Side-chain changes in a minibinder for a histidine phosphatase

The target is a histidine phosphatase family protein from a Planctomycetota bacterium.

Target sequence: MSKEVHATLLLLRRGPLAVKWDSAALGQTDPPLNRGVAPQERAALDALAEYRPHRVLASDLKRARTTAERLAVKVGASFAVRRDLREQRFGSWQGRPWSEIVASEQKAAITFLNDFCRSTPPRGESLTAVARRVNKAILAEVRRHQRKVVCYVGHAGPIRCLIAHALGLPLEQVQRMQLDPFGLSVIRYQGDASVLALLNHPTGGDRPGGLPG

Starting binder: MSFKEAFKRLDELYKELAKAVKSSLEFFNTFNLPKDEKKFLKKIERKFKKAEKKYEELKKDDEDDPEVKVDKMQLLIQDALELLFMMYTAFN

Here is the predicted structure of the unmutated complex.
């Protein structure tokens, strides 16, 4: 039985959000991309289009779905959104400022920082659970697209989990990966092997002349 | 537990958290970060310097009663934890 896969997986981290989210537990809260991202997003779409993706996937969260949909239209790719491709669920912490959470739930906050792979915010999920659902979903899509390019537009947690799986990296080590908004990572599957061809490659627009206003 | 014993335990915890904040800041300062992330990191550094100044003042303070000192140390711990989570979610 052949299990060989020959495909390319593009991993784009979604763009930036409004500054207020820098200090809050985002998780699966559903804010849109920040206003004024259009030049950076356009540059990211242009970079991804060079790979000629046939399939574009995203979570159903607006901050990923919006860019993924634009990519699919731009290149004529098939497009799907899926709930199992979402960022880690932070449960009752979602939407709350970290200052509030650490003041009212200090013990749970410390536990989470000490064991982020297995710890679960109240009514949330562990990073281990994210890894399981995201790898299952993405690898099934990659297997269905032999010798093609699949693109996932999504979130730092899922992308780290996918890269860790491809490299055989323990999940406890995923924080060693820097992923920026609109950063591009590329995995190439060649039979039983997988190669990380790019990690966190910048796709952003020009600094001069590329910014709105 | 007396307030003096509580303060000693919280002091040890704050020092551990502050060390983690400092280590994380040093780690991220080794990267050539985009402008917005540099601004965010400088905001974290400024908040941390403010917390460290308050901590040094608190350690030198002989006049506040022990309960007040425990409350102030607890706020510093919350500040350090907030900074760790902000860096965890922004850069990870």

Every structure and outcome here comes from prediction, and no affinity has been measured.

With the starting binder as the reference, what happens when it takes F40L and E82W? Computed binding stays about level. In helix 2, Leu40 gives up the contact Phe40 made with the target's Asp22. In helix 3, Trp82 lies against the target's Trp98 and Ser99, just as the glutamate did, so the larger side chain finds no new partner. Neither change is kept.

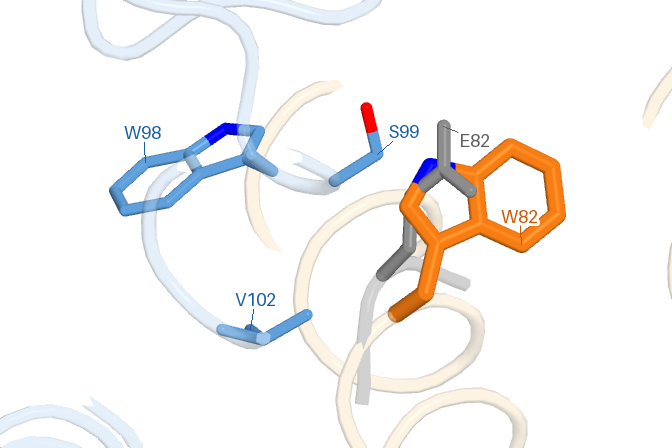
E82W beside target Trp98, Ser99 and Val102, with the old side chain gray, the new one orange and the target's residues blue. Throughout, dashed lines are the polar contacts of just the one model drawn; the text goes by what most predictions agree on, which may be fewer bonds.

What about F85D, in helix 3, with F91M, in the tail that follows it? The predicted loss is large, and the binder cannot be placed with confidence. Phe85 sat among the target's Trp98, Val102, Ala109, Phe112 and Leu113, whereas Phe91 bonded to target Arg160 through its backbone. Burying a charged aspartate in that greasy patch is the likely cost, though Met91 may contribute. Both are dropped.

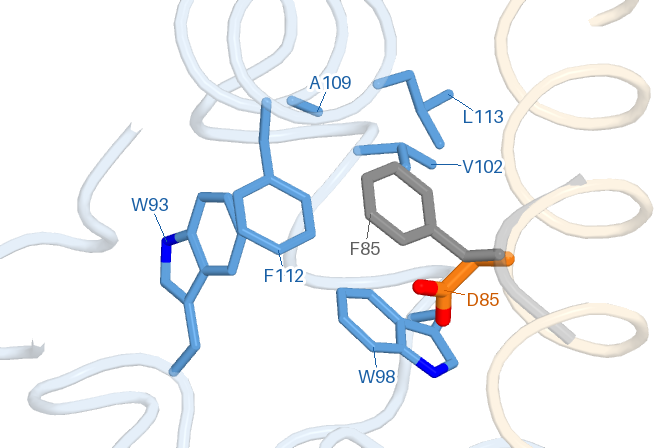
F85D, laid onto the earlier design's pose, among target Trp93, Trp98, Val102, Ala109, Phe112 and Leu113.

How does the binder fare with E37Y and F85I? The pair is predicted to be tolerated, without a gain. Glu37, in helix 2, lay near the like-charged target Asp180; Tyr37 instead rests on Asp180 and Pro181 and hydrogen-bonds to the target's Arg13. The smaller Ile85 retains only target Trp98 and Leu113. These effects may cancel, or both may be minor. The reference stands.

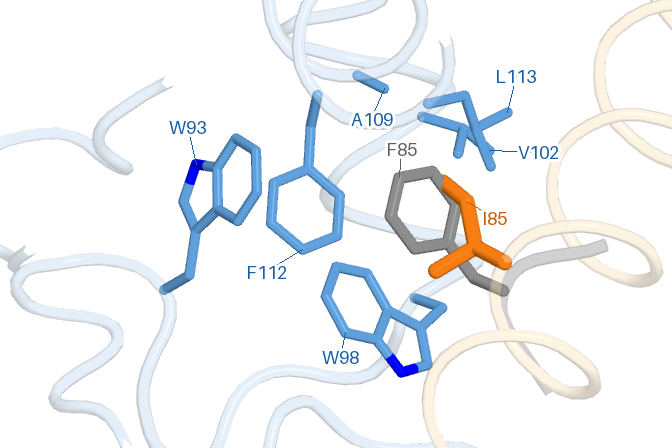
F85I with target Trp93, Trp98, Val102, Ala109, Phe112 and Leu113.

Suppose helix 3 takes E82D and Y88F: what follows? Computed binding goes down sharply, leaving no reliable model of the complex. Aspartate holds its charge closer to the backbone than Glu82, which lay on the target's Trp98 and Ser99. Phenylalanine lacks the hydroxyl of Tyr88, which lay against target Phe112 and Gln175. Those contacts do not explain so large a drop from such modest changes, and both are discarded.

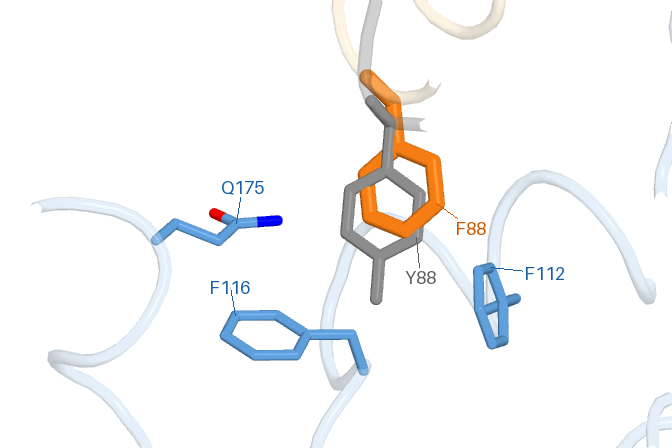
Y88F near target Phe112, Phe116 and Gln175.

What do Q78N and F91K bring? They give a large predicted gain. In helix 3, Gln78 touched the target's Val102 and Ala103; the shorter Asn78 keeps Val102 and hydrogen-bonds to target Gln106. Lys91 preserves the backbone bond to target Arg160. Elsewhere, binder Tyr88 reaches target Phe90, and binder Thr89 trades packing on Trp98 for a hydrogen bond to it. Better-placed polar groups may be the reason, but neither change can be credited alone. This variant becomes the reference.

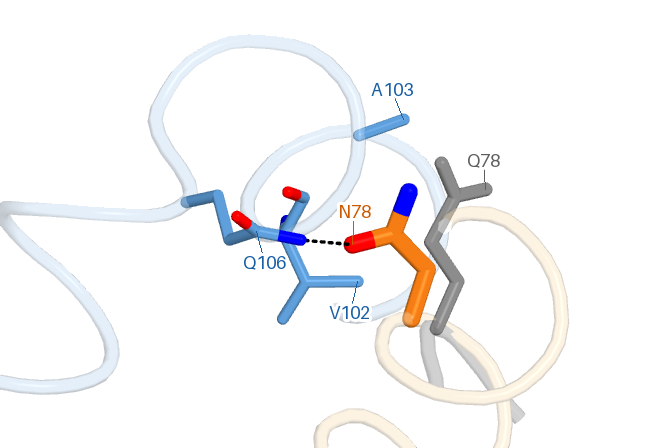
Q78N with target Val102, Ala103 and Gln106.

What comes of P34K and M86G? The calculation strongly disfavors them. Pro34, in the loop before helix 2, rested on the target's Asp206 and Pro208, and Met86, in helix 3, on target Ser23. Neither replacement holds a steady contact. Proline also stiffens a loop and glycine tends to weaken a helix, so added flexibility may compound the lost packing. The pair is set aside.

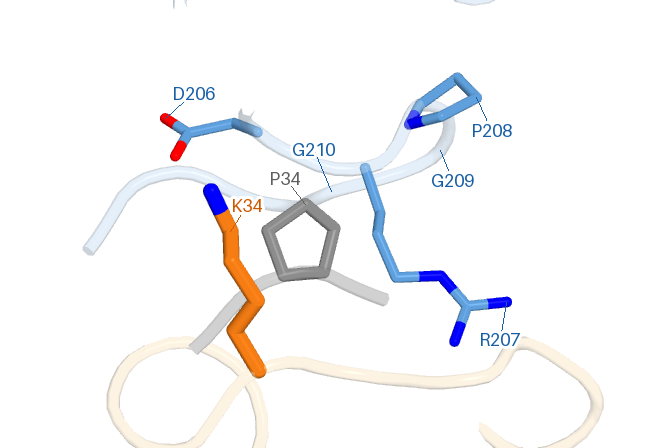
P34K beside the target stretch from Asp206 to Gly210.

And if the changes are M86Q and N92S? The variant ranks lower. Gln86 still touches the target's Ser23. At the end of the binder, Asn92's hydrogen bond to target Arg160 gives way to a backbone bond from Ser92 to target Arg13. Binder Tyr88 also comes away from target Phe90 and Phe112, which suggests that this end sits less snugly. The reference is unchanged.

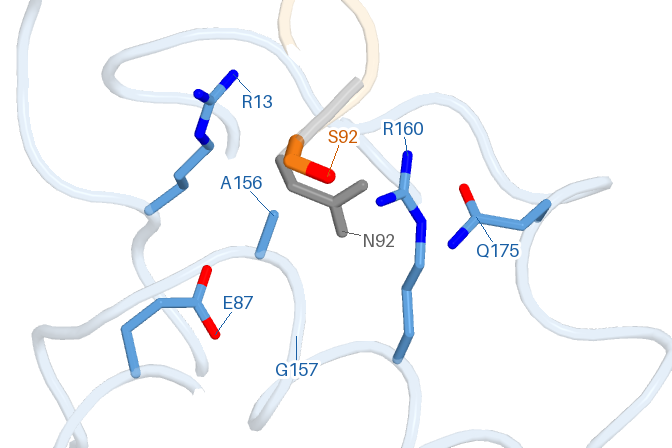
N92S with target Arg13, Glu87, Ala156, Gly157, Arg160 and Gln175.

How does the loop before helix 2 respond to N32S and L33F? Computed binding hardly moves. Ser32, like the asparagine, only grazes the target's C-terminal loop. Phe33 settles onto target Gly209 and Gly210, which leucine merely brushed. Glycines offer a ring little to enclose it, which may be why the added contact earns nothing. Neither change is carried forward.

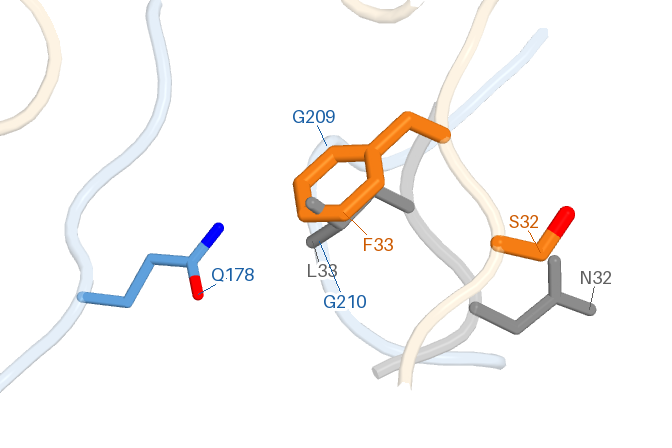
N32S and L33F near target Gln178, Gly209 and Gly210.

What is the effect of P34Q with L81R? The pair is predicted to be severely damaging, and no trustworthy binding pose emerges. Glutamine removes the proline ring that met the target's Asp206 and Pro208. Arginine puts a long, charged side chain where Leu81, in helix 3, lay on the nonpolar target residues Val102 and Ile110. Either could plausibly unseat the binder, and both are dropped.

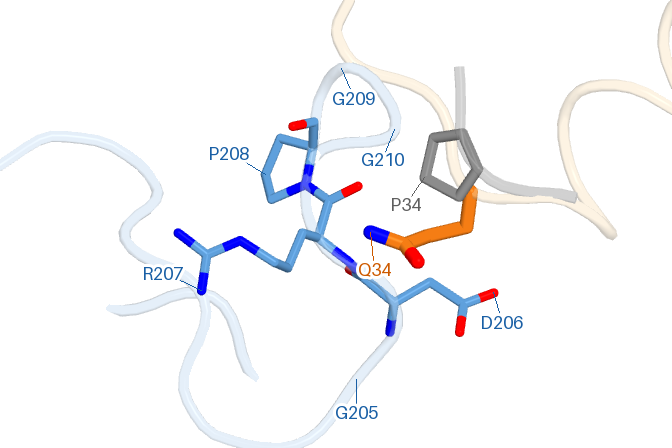
P34Q, laid onto the earlier design's pose, beside target Gly205 to Gly210.

Where do A20R and F85L leave the binder? Computed binding goes up. Ala20, in helix 1, had no lasting contact, but Arg20 reaches across to hydrogen-bond with the target's Asn114 and the backbone of Leu113. Leu85 keeps target Trp98, Phe112 and Leu113 while letting go of Val102 and Ala109. Binder Lys91 moves its backbone bond from target Arg160 to Arg13. The arginine's new bonds are a plausible source of the gain, though the changes came together. This is the new reference.

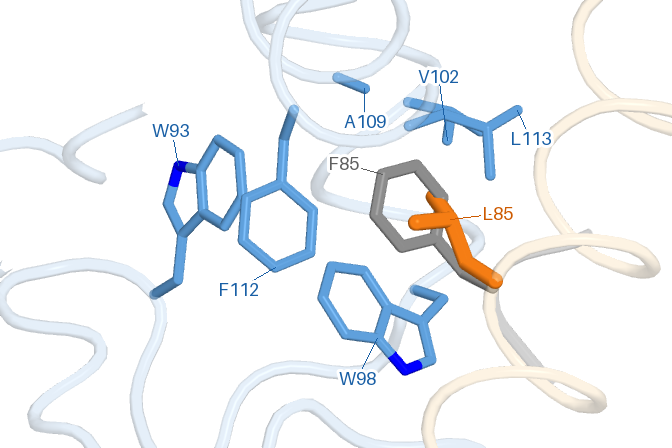
F85L among target Trp93, Trp98, Val102, Ala109, Phe112 and Leu113.

What if phenylalanine returns, as L85F, alongside K35S? The variant ranks about the same. Position 35, in helix 2, makes no steady target contact as lysine or serine. Phe85 recovers the target's Val102 and Ala109, with no net predicted benefit. That hints that the preceding gain owed more to Arg20 than to Leu85. The reference stays.

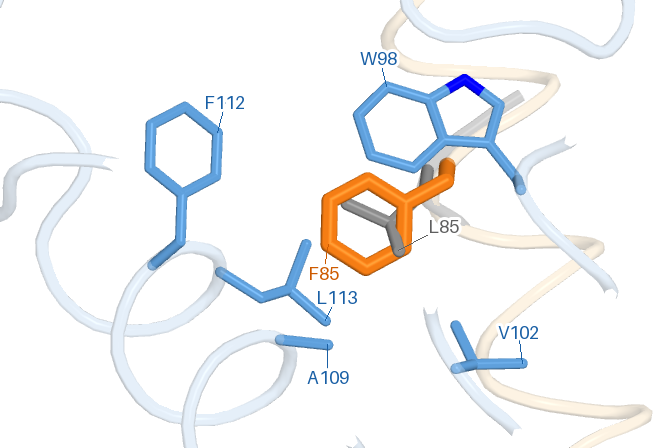
L85F with target Trp98, Val102, Ala109, Phe112 and Leu113.

And L85F paired with K69R? The calculation again shows no preference. Position 69, in helix 3, keeps its positive charge and forms no lasting contact either way, while Phe85 once more spreads to the target's Val102 and Ala109. Leucine and phenylalanine thus appear interchangeable in this patch, strengthening the case for Arg20. Leu85 and Lys69 remain.

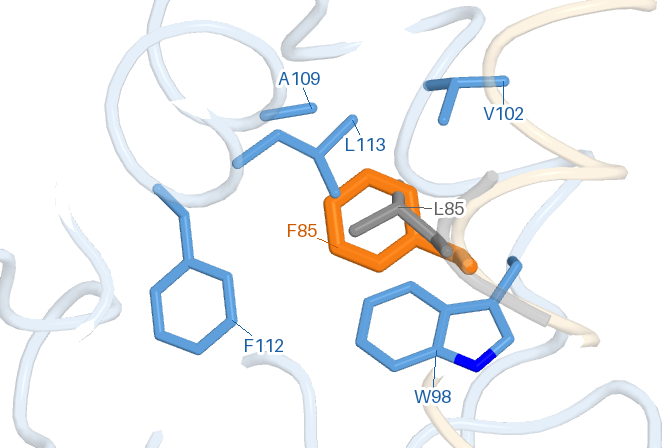
L85F in the K69R variant, with target Trp98, Val102, Ala109, Phe112 and Leu113.

What do E82T and T89E do to helix 3? They are predicted to be tolerated, no more. Thr82 keeps the contacts with the target's Trp98 and Ser99. Thr89 both touched Trp98 and hydrogen-bonded to it; the longer Glu89 still touches it, but also reaches target Leu26 and bonds to its backbone instead. This looks like an even trade, and the reference holds.

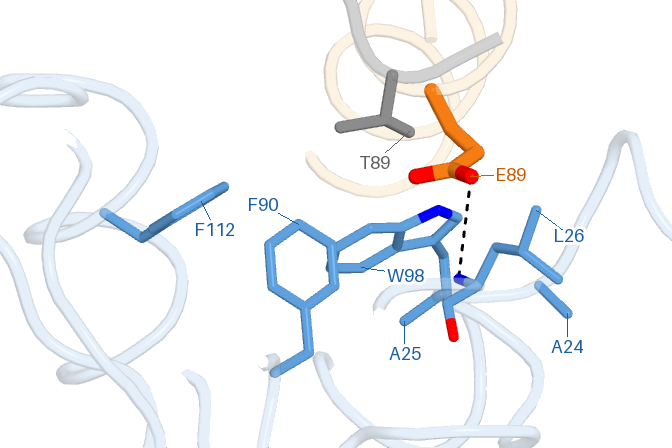
T89E with target Ala24, Ala25, Leu26, Phe90, Trp98 and Phe112.

How about L33M with the charge reversal E82K? Computed binding is essentially unchanged. In the binder's loop, Met33 only skims the target's Gln178, as leucine did. Lys82 lies on target Trp98 and Ser99 like the glutamate, suggesting that this contact depends little on the sign of the charge. Neither change is adopted.

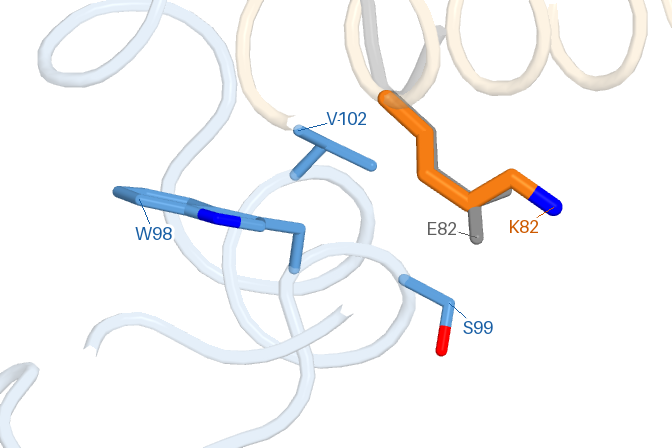
E82K beside target Trp98, Ser99 and Val102.

What happens when helix 3 takes E82Y and Y88T? The result is a predicted loss. Tyr82 maintains the contacts with the target's Trp98 and Ser99. Tyr88 lay on target Leu113 and Phe116, whereas the short Thr88 only brushes Leu113 and Gln175. Since position 82 accepted tryptophan earlier, the missing ring at 88 is the likelier cause. The reference is retained.

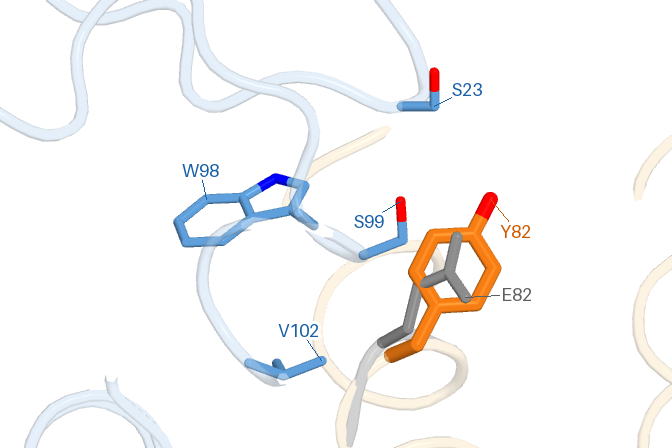
E82Y with target Ser23, Trp98, Ser99 and Val102.

The best design overall carries Q78N and F91K together with A20R and F85L. It ranks far higher than the starting binder, and its interface is predicted with confidence.

Final binder: MSFKEAFKRLDELYKELAKRVKSSLEFFNTFNLPKDEKKFLKKIERKFKKAEKKYEELKKDDEDDPEVKVDKMQLLINDALELLLMMYTAKN

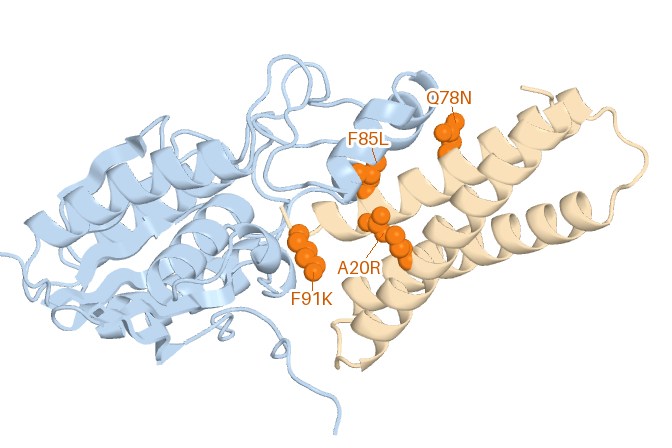
The whole final complex, with the target pale blue, the binder pale orange and the side chains that differ from the start as orange spheres.

What, then, does this target want? The predictions favor a nonpolar face on binder helix 3, with Leu81, Leu84, position 85 and Tyr88 covering the target's Trp98, Val102, Ile110, Phe112, Leu113 and Phe116. Leucine or phenylalanine suits position 85, and isoleucine was tolerated alongside E37Y. Around that core, they favor polar side chains of the right reach: binder Arg20 to target Asn114 and the Leu113 backbone, and binder Gln74 and Asn78 to target Gln106. Lys91 arrived with Asn78, and its modelled hydrogen bond comes from the backbone.

Binder position 82 accepts tryptophan, threonine or lysine without predicted benefit, although aspartate and tyrosine there appeared in disfavored pairs. Positions 32, 33, 35 and 69 seem to matter little. The predictions argue against charge at 81 or 85 and against replacing Pro34, Met86, Tyr88 or Asn92, with the caution that each of those losses involved a second change.